# Side-chain replacements in a nanobody against a TetR family regulator

The target was a TetR family transcriptional regulator from Bacteroidota.

Target sequence: MLSNVTFKVSQSACLKDPTESELGKRILSESINLLDEIGLEQFTFKKLALAMGSTEASVYRYFENKHKLLVYLVNWYWCWLQNRILITTYNHSSAFFKLETAIDLLASPIKQDDNFEFIDEKKLYNIIISEGAKVYLVKDVDAENNEGAFLAYKGLCSLISKLILNINPKYKHSHSLASTIIETCHNQIFFSEHLPRLTDVSEDDHESLKEFVLHLTASTIQ

Starting nanobody (VHH): QVQLVETGGGLVQAGGSLRLSCAASGNISGMIYTGWYRQAPGKQRELVAAIFRSGLTDYADSVQGRFTISRDNAKNAVYLQMNSLTPEDTAVYFCNAFGTSSGRSSGSGRYWGQGTQVTVSS

This is the structural model for those sequences.
Amino acid sequence: MLSNVTFKVSQSACLKDPTESELGKRILSESINLLDEIGLEQFTFKKLALAMGSTEASVYRYFENKHKLLVYLVNWYWCWLQNRILITTYNHSSAFFKLETAIDLLASPIKQDDNFEFIDEKKLYNIIISEGAKVYLVKDVDAENNEGAFLAYKGLCSLISKLILNINPKYKHSHSLASTIIETCHNQIFFSEHLPRLTDVSEDDHESLKEFVLHLTASTIQ
Amino acid sequence: QVQLVETGGGLVQAGGSLRLSCAASGNISGMIYTGWYRQAPGKQRELVAAIFRSGLTDYADSVQGRFTISRDNAKNAVYLQMNSLTPEDTAVYFCNAFGTSSGRSSGSGRYWGQGTQVTVSS
């Protein structure tokens, strides 16, 4: 069944693949727990090691610093989302249906995926909403891009862009609209929770978010 | 508020044709798109065809070239011409419209009909 498909995150953000050891998987799971609890600013490898009952040296074997750890986690999310879109739309061949599905997945709470038990997808989603942009809003973004840190994000953007062009081959802004859809879904959730005067979306009203994004997308691409 | 009523379903032999009609009680010409979805037993509802306000259309690959969606704004109706039907086309077909209704309150953006059964026998 397609539900058992796995994927590998690009190795640009880690020194050693954390998915290939029990220690590495525990680093990922405990990092997600701690990041969700205290946020990126207060997060340190010292606090992580204490939470795990381990040492900072054990963590540094996998990640150079906390930014690289965040890049890894955000890349995991982008890869996972691409695979969910493809799996969910298998044998559903309308480009517009696939685009609706992509919007639904971007705007919806994440369900736990049994193939990735060591990843708490709900907590990771909260981290993406609050901290995800910090992977590219950094001074070193060009160097990280040259190392391949954003290949998964570019892949997701390209997937959505192709769906737009399959609906309207003459549309001139497919990549810009694709990245706008991705970022708007996450920004509107953040606004609904923290800056409610910036949005019409109510907290926990993912259906109104899906409606807004679909309205924007469908109006624009025709 | 927009109400959608489907007609034209029924039983047809493989290779045959049917024309589905969707009559709308409210103004459908202002909708961002209108379309047809179908749901076979044990499957999720899937988009079959959509027509955008601009006249742009989109079809599922499985029906491309066999089905044609059209809209008559004067009659406030949407149609699905279904040719070269196969048993795989057997489903309940639902008319759908998406867009902002007129009026002061923000209305629901999506409206569904009750559906019409299409059955294609071998």

Residues are numbered sequentially along each chain. All structures and binding outcomes here were computed predictions, not experimental measurements.

The site was mostly helical. It combined a hydrophobic patch (target F96, F97, I167, L214 and A218) with polar residues, including S94, E100, N168, E211, H215 and the terminal Q222.

In the starting design, binder Y33, L47, F52 and D58 surrounded target F96, while binder I32 and F98 lay against the helix bearing H215. CDR1 and CDR2 held target Q222, and binder Y37 and R110 engaged target E100. Each variant was made from the working design, the best found up to that point.

## Variant 1

With I32→V + G109→V, predicted affinity rose. In CDR1, the smaller valine kept isoleucine's packing against target H215 and A218 and its backbone hydrogen bond to Q222. In CDR3, G109 had only grazed target E211, and V109 made no lasting contact. Binder Y33 and F52 lost their contact with target A218, so the contacts did not explain the gain. This variant became the working design.

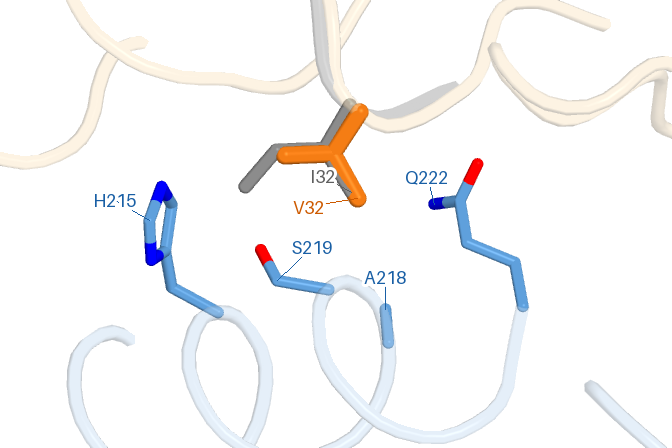
I32→V beside target H215, A218 and Q222, with the old side chain in gray, the new one in orange and target residues in blue. These views use one predicted model apiece and draw its polar contacts as dashes; some don't hold up in repeat predictions, and the text doesn't count them.

## Variant 2

F52→R + R53→I + T100→S was predicted to weaken binding greatly. In CDR2, F52 had covered target F96, I167 and Q222, and the backbone of R53 had bonded to Q222. In CDR3, T100 had formed a hydrogen bond to target H215. The variant could not be placed reliably on the target. Putting a charge on the hydrophobic patch was a plausible cause, although none of the replacements was tested alone.

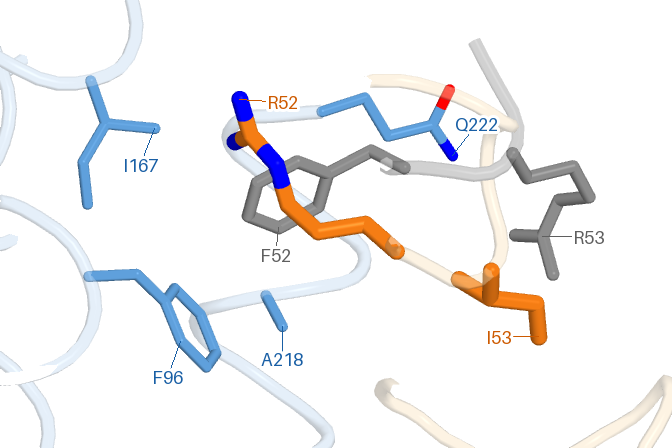
F52→R and R53→I with target F96, I167, A218 and Q222.

## Variant 3

Predicted affinity fell sharply with L56→R + Y59→F, both in CDR2. L56 had rested against target N168 and Q222. Arginine gained a hydrogen bond to N168 but left Q222, while binder position 59 only brushed target S94 with either ring. Elsewhere, binder V32 traded target H215 for S219, and binder F52 lost target I167. The new polar bond apparently did not compensate for the disturbed packing.

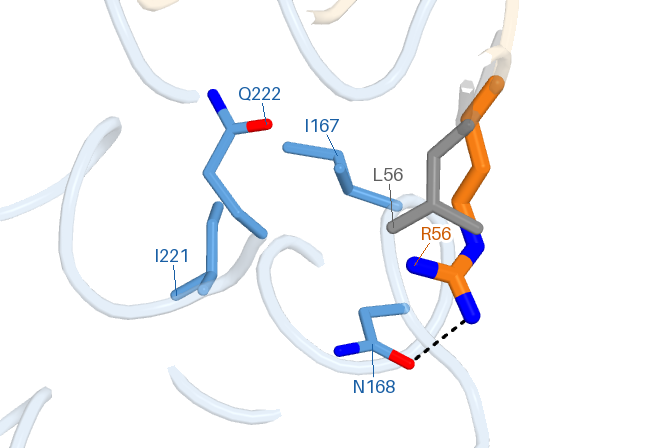
L56→R near target I167, N168 and Q222.

## Variant 4

V32→Y + S108→P was predicted to be very harmful. V32 had fitted against target H215 and A218, whereas S108 in CDR3 had only skimmed target E211 and H215. No dependable binding mode emerged. Tyrosine may have been too large to sit so near the target helix, or proline may have restricted the CDR3 backbone.

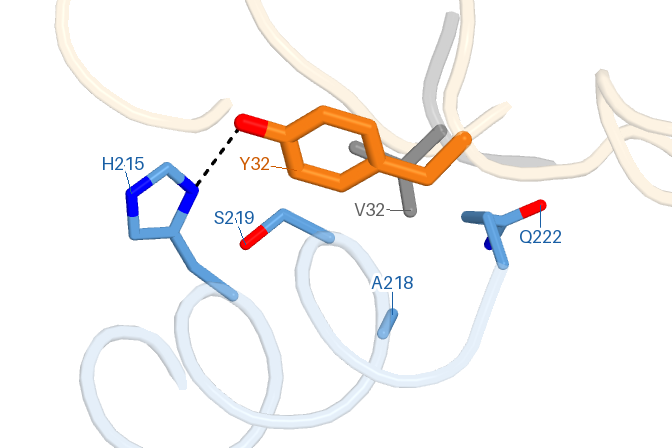
V32→Y with target H215, A218, S219 and Q222.

## Variant 5

The CDR3 pair T100→K + R110→Y lowered predicted affinity. Lysine lost threonine's hydrogen bond to target H215 and found no stable partner. Tyrosine still reached target E100, but through a hydrogen bond in place of arginine's salt bridge. Either loss could have accounted for the decline, since a neutral hydroxyl does not offset a carboxylate's charge and a long, flexible lysine poorly mimics threonine.

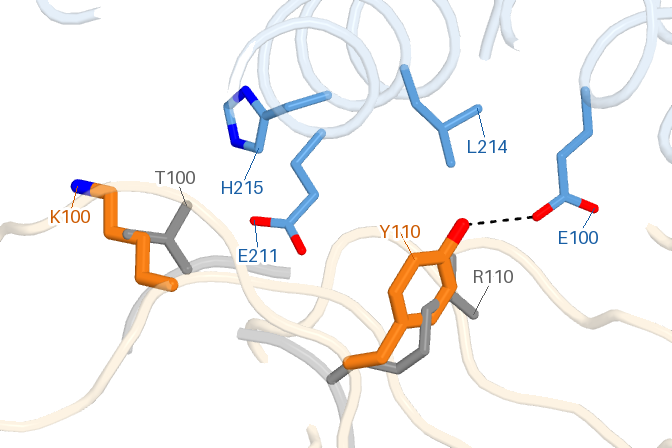
R110→Y and T100→K with target E100, E211 and H215.

## Variant 6

S54→D + Y59→P brought a large fall in predicted affinity. In CDR2, S54 had nestled against target Q222 and bonded to it through the backbone, while Y59 had hardly reached target S94. The resulting complex was too uncertain to interpret. Aspartate's charge may have been unwelcome at the end of the target chain, and proline, which lacks a backbone NH, may have distorted the strand carrying binder D58.

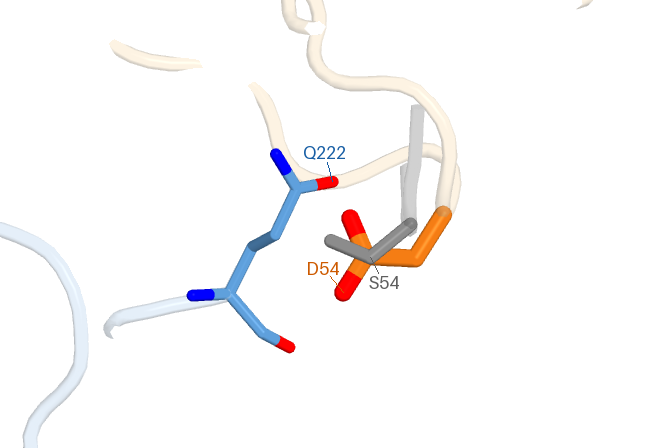
S54→D beside target Q222, with the variant laid onto the earlier design's pose.

## Variant 7

S54→I + S108→Y was predicted to weaken binding severely. Isoleucine preserved serine's contacts with target Q222, and tyrosine spread across target E211, F212 and H215. Binder Y33 also regained target A218, but binder T100 lost its hydrogen bond to target H215. Broader contact was therefore no guarantee of improvement. The bulkier side chains may have strained the fit, though the contacts did not explain so large a loss.

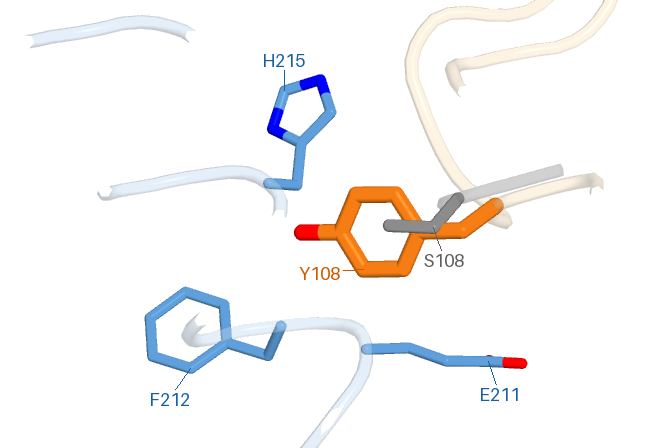
S108→Y with target E211, F212 and H215.

## Variant 8

For V32→I + Y33→L + D58→S, predicted affinity fell steeply. Isoleucine added contact with target S219 but lost the backbone bond to Q222. Leucine stayed on target F96 without tyrosine's hydrogen bond to E100. In CDR2, D58 had bonded to target S94 and the backbone of A95 and F96, all of which serine scarcely reached. Binder L47 also lost target F97.

A carboxylate suits the exposed backbone NH groups at the start of a helix, so removing D58 was a likely contributor, though its effect was not isolated.

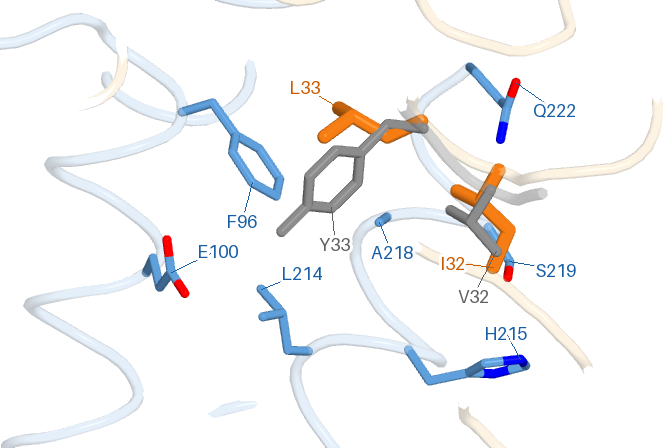
V32→I and Y33→L with target F96, E100, H215, A218 and Q222.

## Variant 9

Y59→M + F98→A was predicted to be highly harmful. Y59 had been marginal to the interface, but F98 in CDR3 had lain across target L214 and H215. The variant had no reliable placement. Alanine's methyl group would cover little of that helix surface, which could explain the loss, although the methionine could not be excluded as a cause.

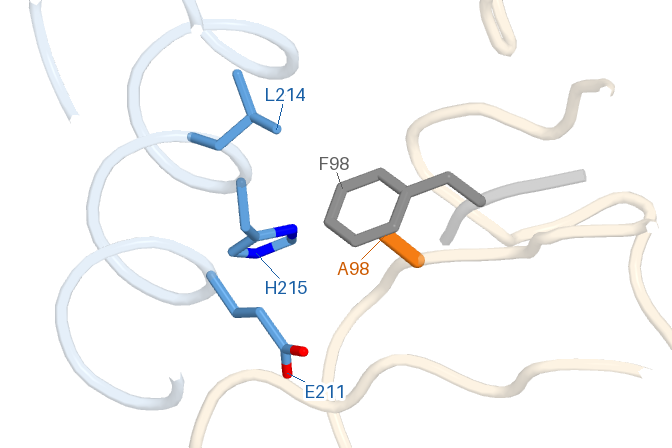
F98→A with target E211, L214 and H215.

## Variant 10

Predicted affinity fell far below that of the working design with L56→V + S108→P. Leucine had spanned target N168 and Q222, and serine had lightly touched target E211 and H215. No trustworthy complex was obtained. The shorter, β-branched valine may have lacked leucine's reach. Proline at binder position 108 had now appeared in two very poor variants, but never alone.

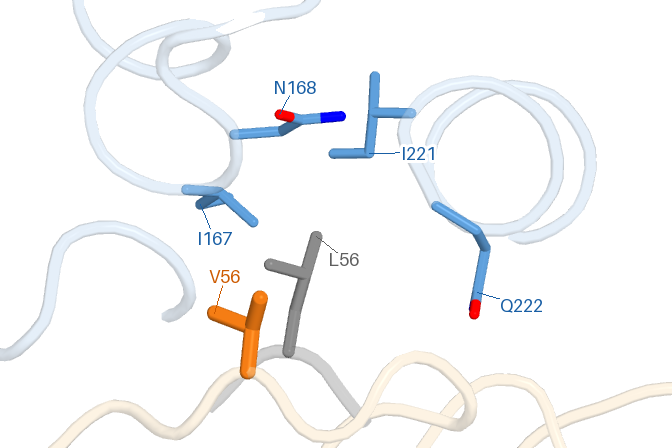
L56→V near target N168, I221 and Q222.

## Variant 11

S54→D + G99→A + R110→L was predicted to weaken binding drastically. S54 had held target Q222, G99 had sat just within reach of target H215, and R110 had paired with target E100. The new contacts could not be assigned with confidence. Leucine cannot form a salt bridge, so the result agreed with variant 5, but the aspartate shared with variant 6 or the added methyl group could also have been responsible.

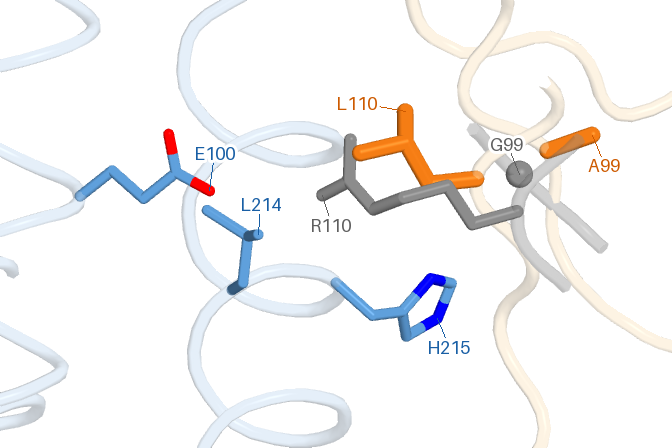
R110→L and G99→A with target E100, L214 and H215.

## Variant 12

The CDR2 pair A50→N + R53→K was predicted to strengthen binding. Alanine had made no consistent contact, whereas the longer asparagine reached target F96. Lysine kept the positive charge and the bond to target Q222, which came from the binder's backbone. Binder Y33 and F52 both regained target A218. Better filling of the space around target F96 was a plausible explanation, and both replacements entered the working design.

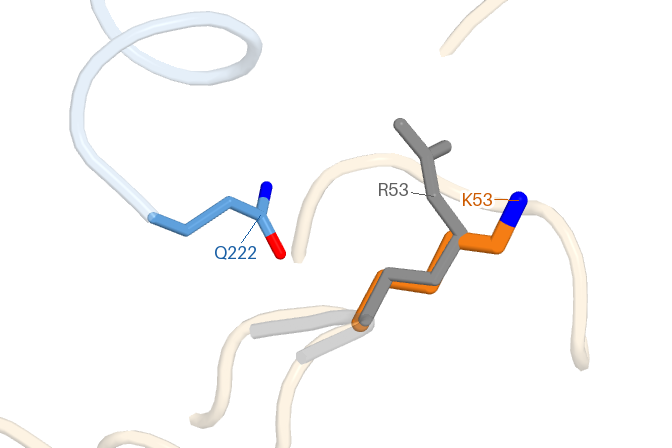
R53→K beside target Q222.

## Variant 13

F98→L + T100→I left predicted affinity about level. Leucine retained target L214 and H215 but lost E211, which binder S108 and R110 picked up. Isoleucine exchanged threonine's hydrogen bond to target H215 for nonpolar contact. Aliphatic side chains thus seemed acceptable on this helix face, although a gain and a loss may have cancelled. The working design was unchanged.

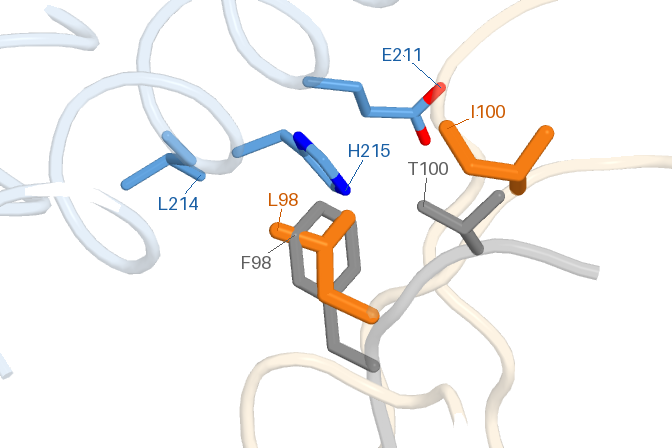
F98→L and T100→I with target E211, L214 and H215.

## Variant 14

S106→G + S108→A was predicted to be harmless but gave no clear benefit. Binder position 106 had no persistent target contact in either form. Serine 108 had rested on target H215, while alanine only grazed E211 and H215. Neither CDR3 hydroxyl appeared important, and the variant was not carried forward.

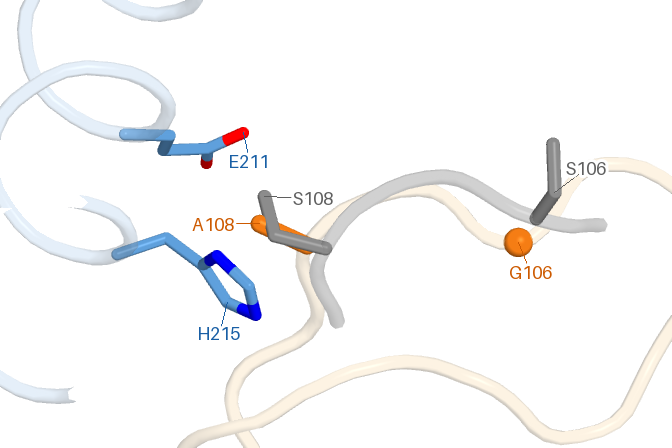
S108→A and S106→G with target E211 and H215.

## Variant 15

With F98→L + S102→R + S108→A, predicted affinity fell. Leucine again lost target E211 while keeping L214 and H215, and alanine lay against E211 and H215. Binder position 102 had no settled contact before or after. The smaller residue at position 98 may have carried a cost that isoleucine had masked in variant 13, or arginine may have affected the loop indirectly.

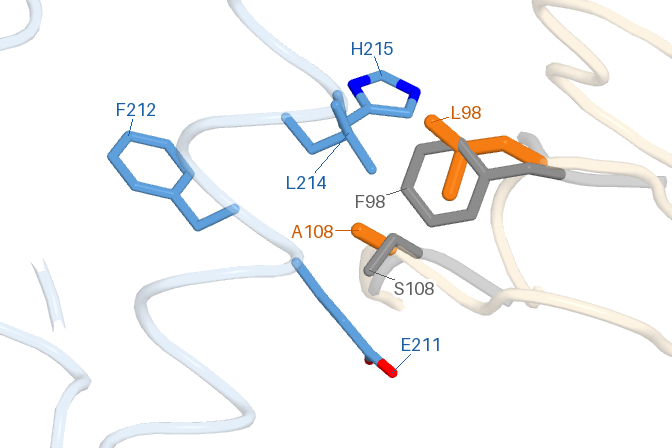
F98→L and S108→A with target E211, F212, L214 and H215.

## Variant 16

Y33→F + T100→I + S108→A was predicted to be helpful. In the working design, Y33 touched target F96 and A218 but no longer bonded to target E100. Phenylalanine kept that packing and added target L214. Isoleucine again replaced the hydrogen bond to target H215 with packing, and alanine touched H215 as serine had. Each replacement removed a hydroxyl, so a more nonpolar surface may have suited this helix face. All three were kept.

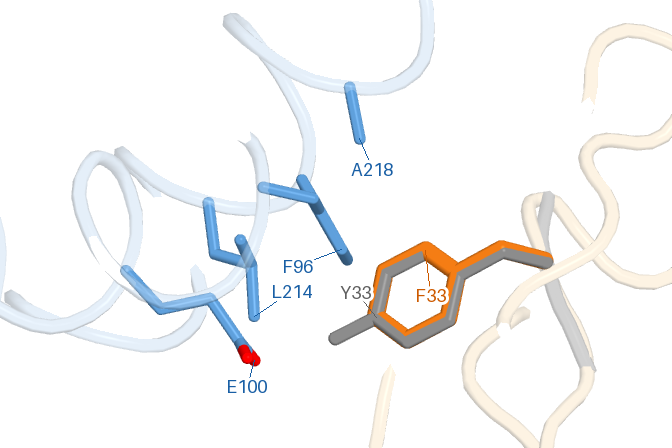
Y33→F with target F96, E100, L214 and A218.

## The final design and what the predictions favor

Variant 16 was the best overall, with predicted binding far better than that of the starting design. It carried I32→V + Y33→F + A50→N + R53→K + T100→I + S108→A + G109→V, and its interface was modelled with confidence.

Final sequence: QVQLVETGGGLVQAGGSLRLSCAASGNISGMVFTGWYRQAPGKQRELVANIFKSGLTDYADSVQGRFTISRDNAKNAVYLQMNSLTPEDTAVYFCNAFGISSGRSSGAVRYWGQGTQVTVSS

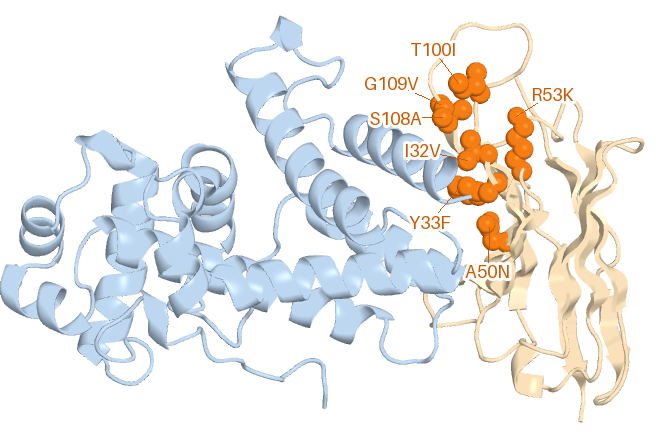
The final complex, with the target in pale blue, the binder in pale orange and side chains that differ from the start as orange spheres.

The predictions favored a largely hydrophobic center. Binder F33, L47 and F52, joined by N50, covered target F96 and its surroundings. Along the target helix bearing L214, H215 and A218, they favored a compact aliphatic residue at binder position 32, a large hydrophobe at 98, isoleucine or threonine at 100, and alanine or serine at 108.

Around this center, the better designs kept binder D58 at target S94 to F96, and binder Y37 and R110 at target E100. They held target Q222 through the backbone of binder positions 32, 53 and 54, with a small serine at 54 and L56 alongside.

Because replacements always came in combinations, the cautions are inferences. In the binder, the predictions disfavored arginine at 52 or 56, tyrosine at 32 or 108, aspartate or isoleucine at 54, and proline at 59 or 108. They also disfavored variants that shortened L56, cut F98 back to alanine, or removed the charge of D58 or R110.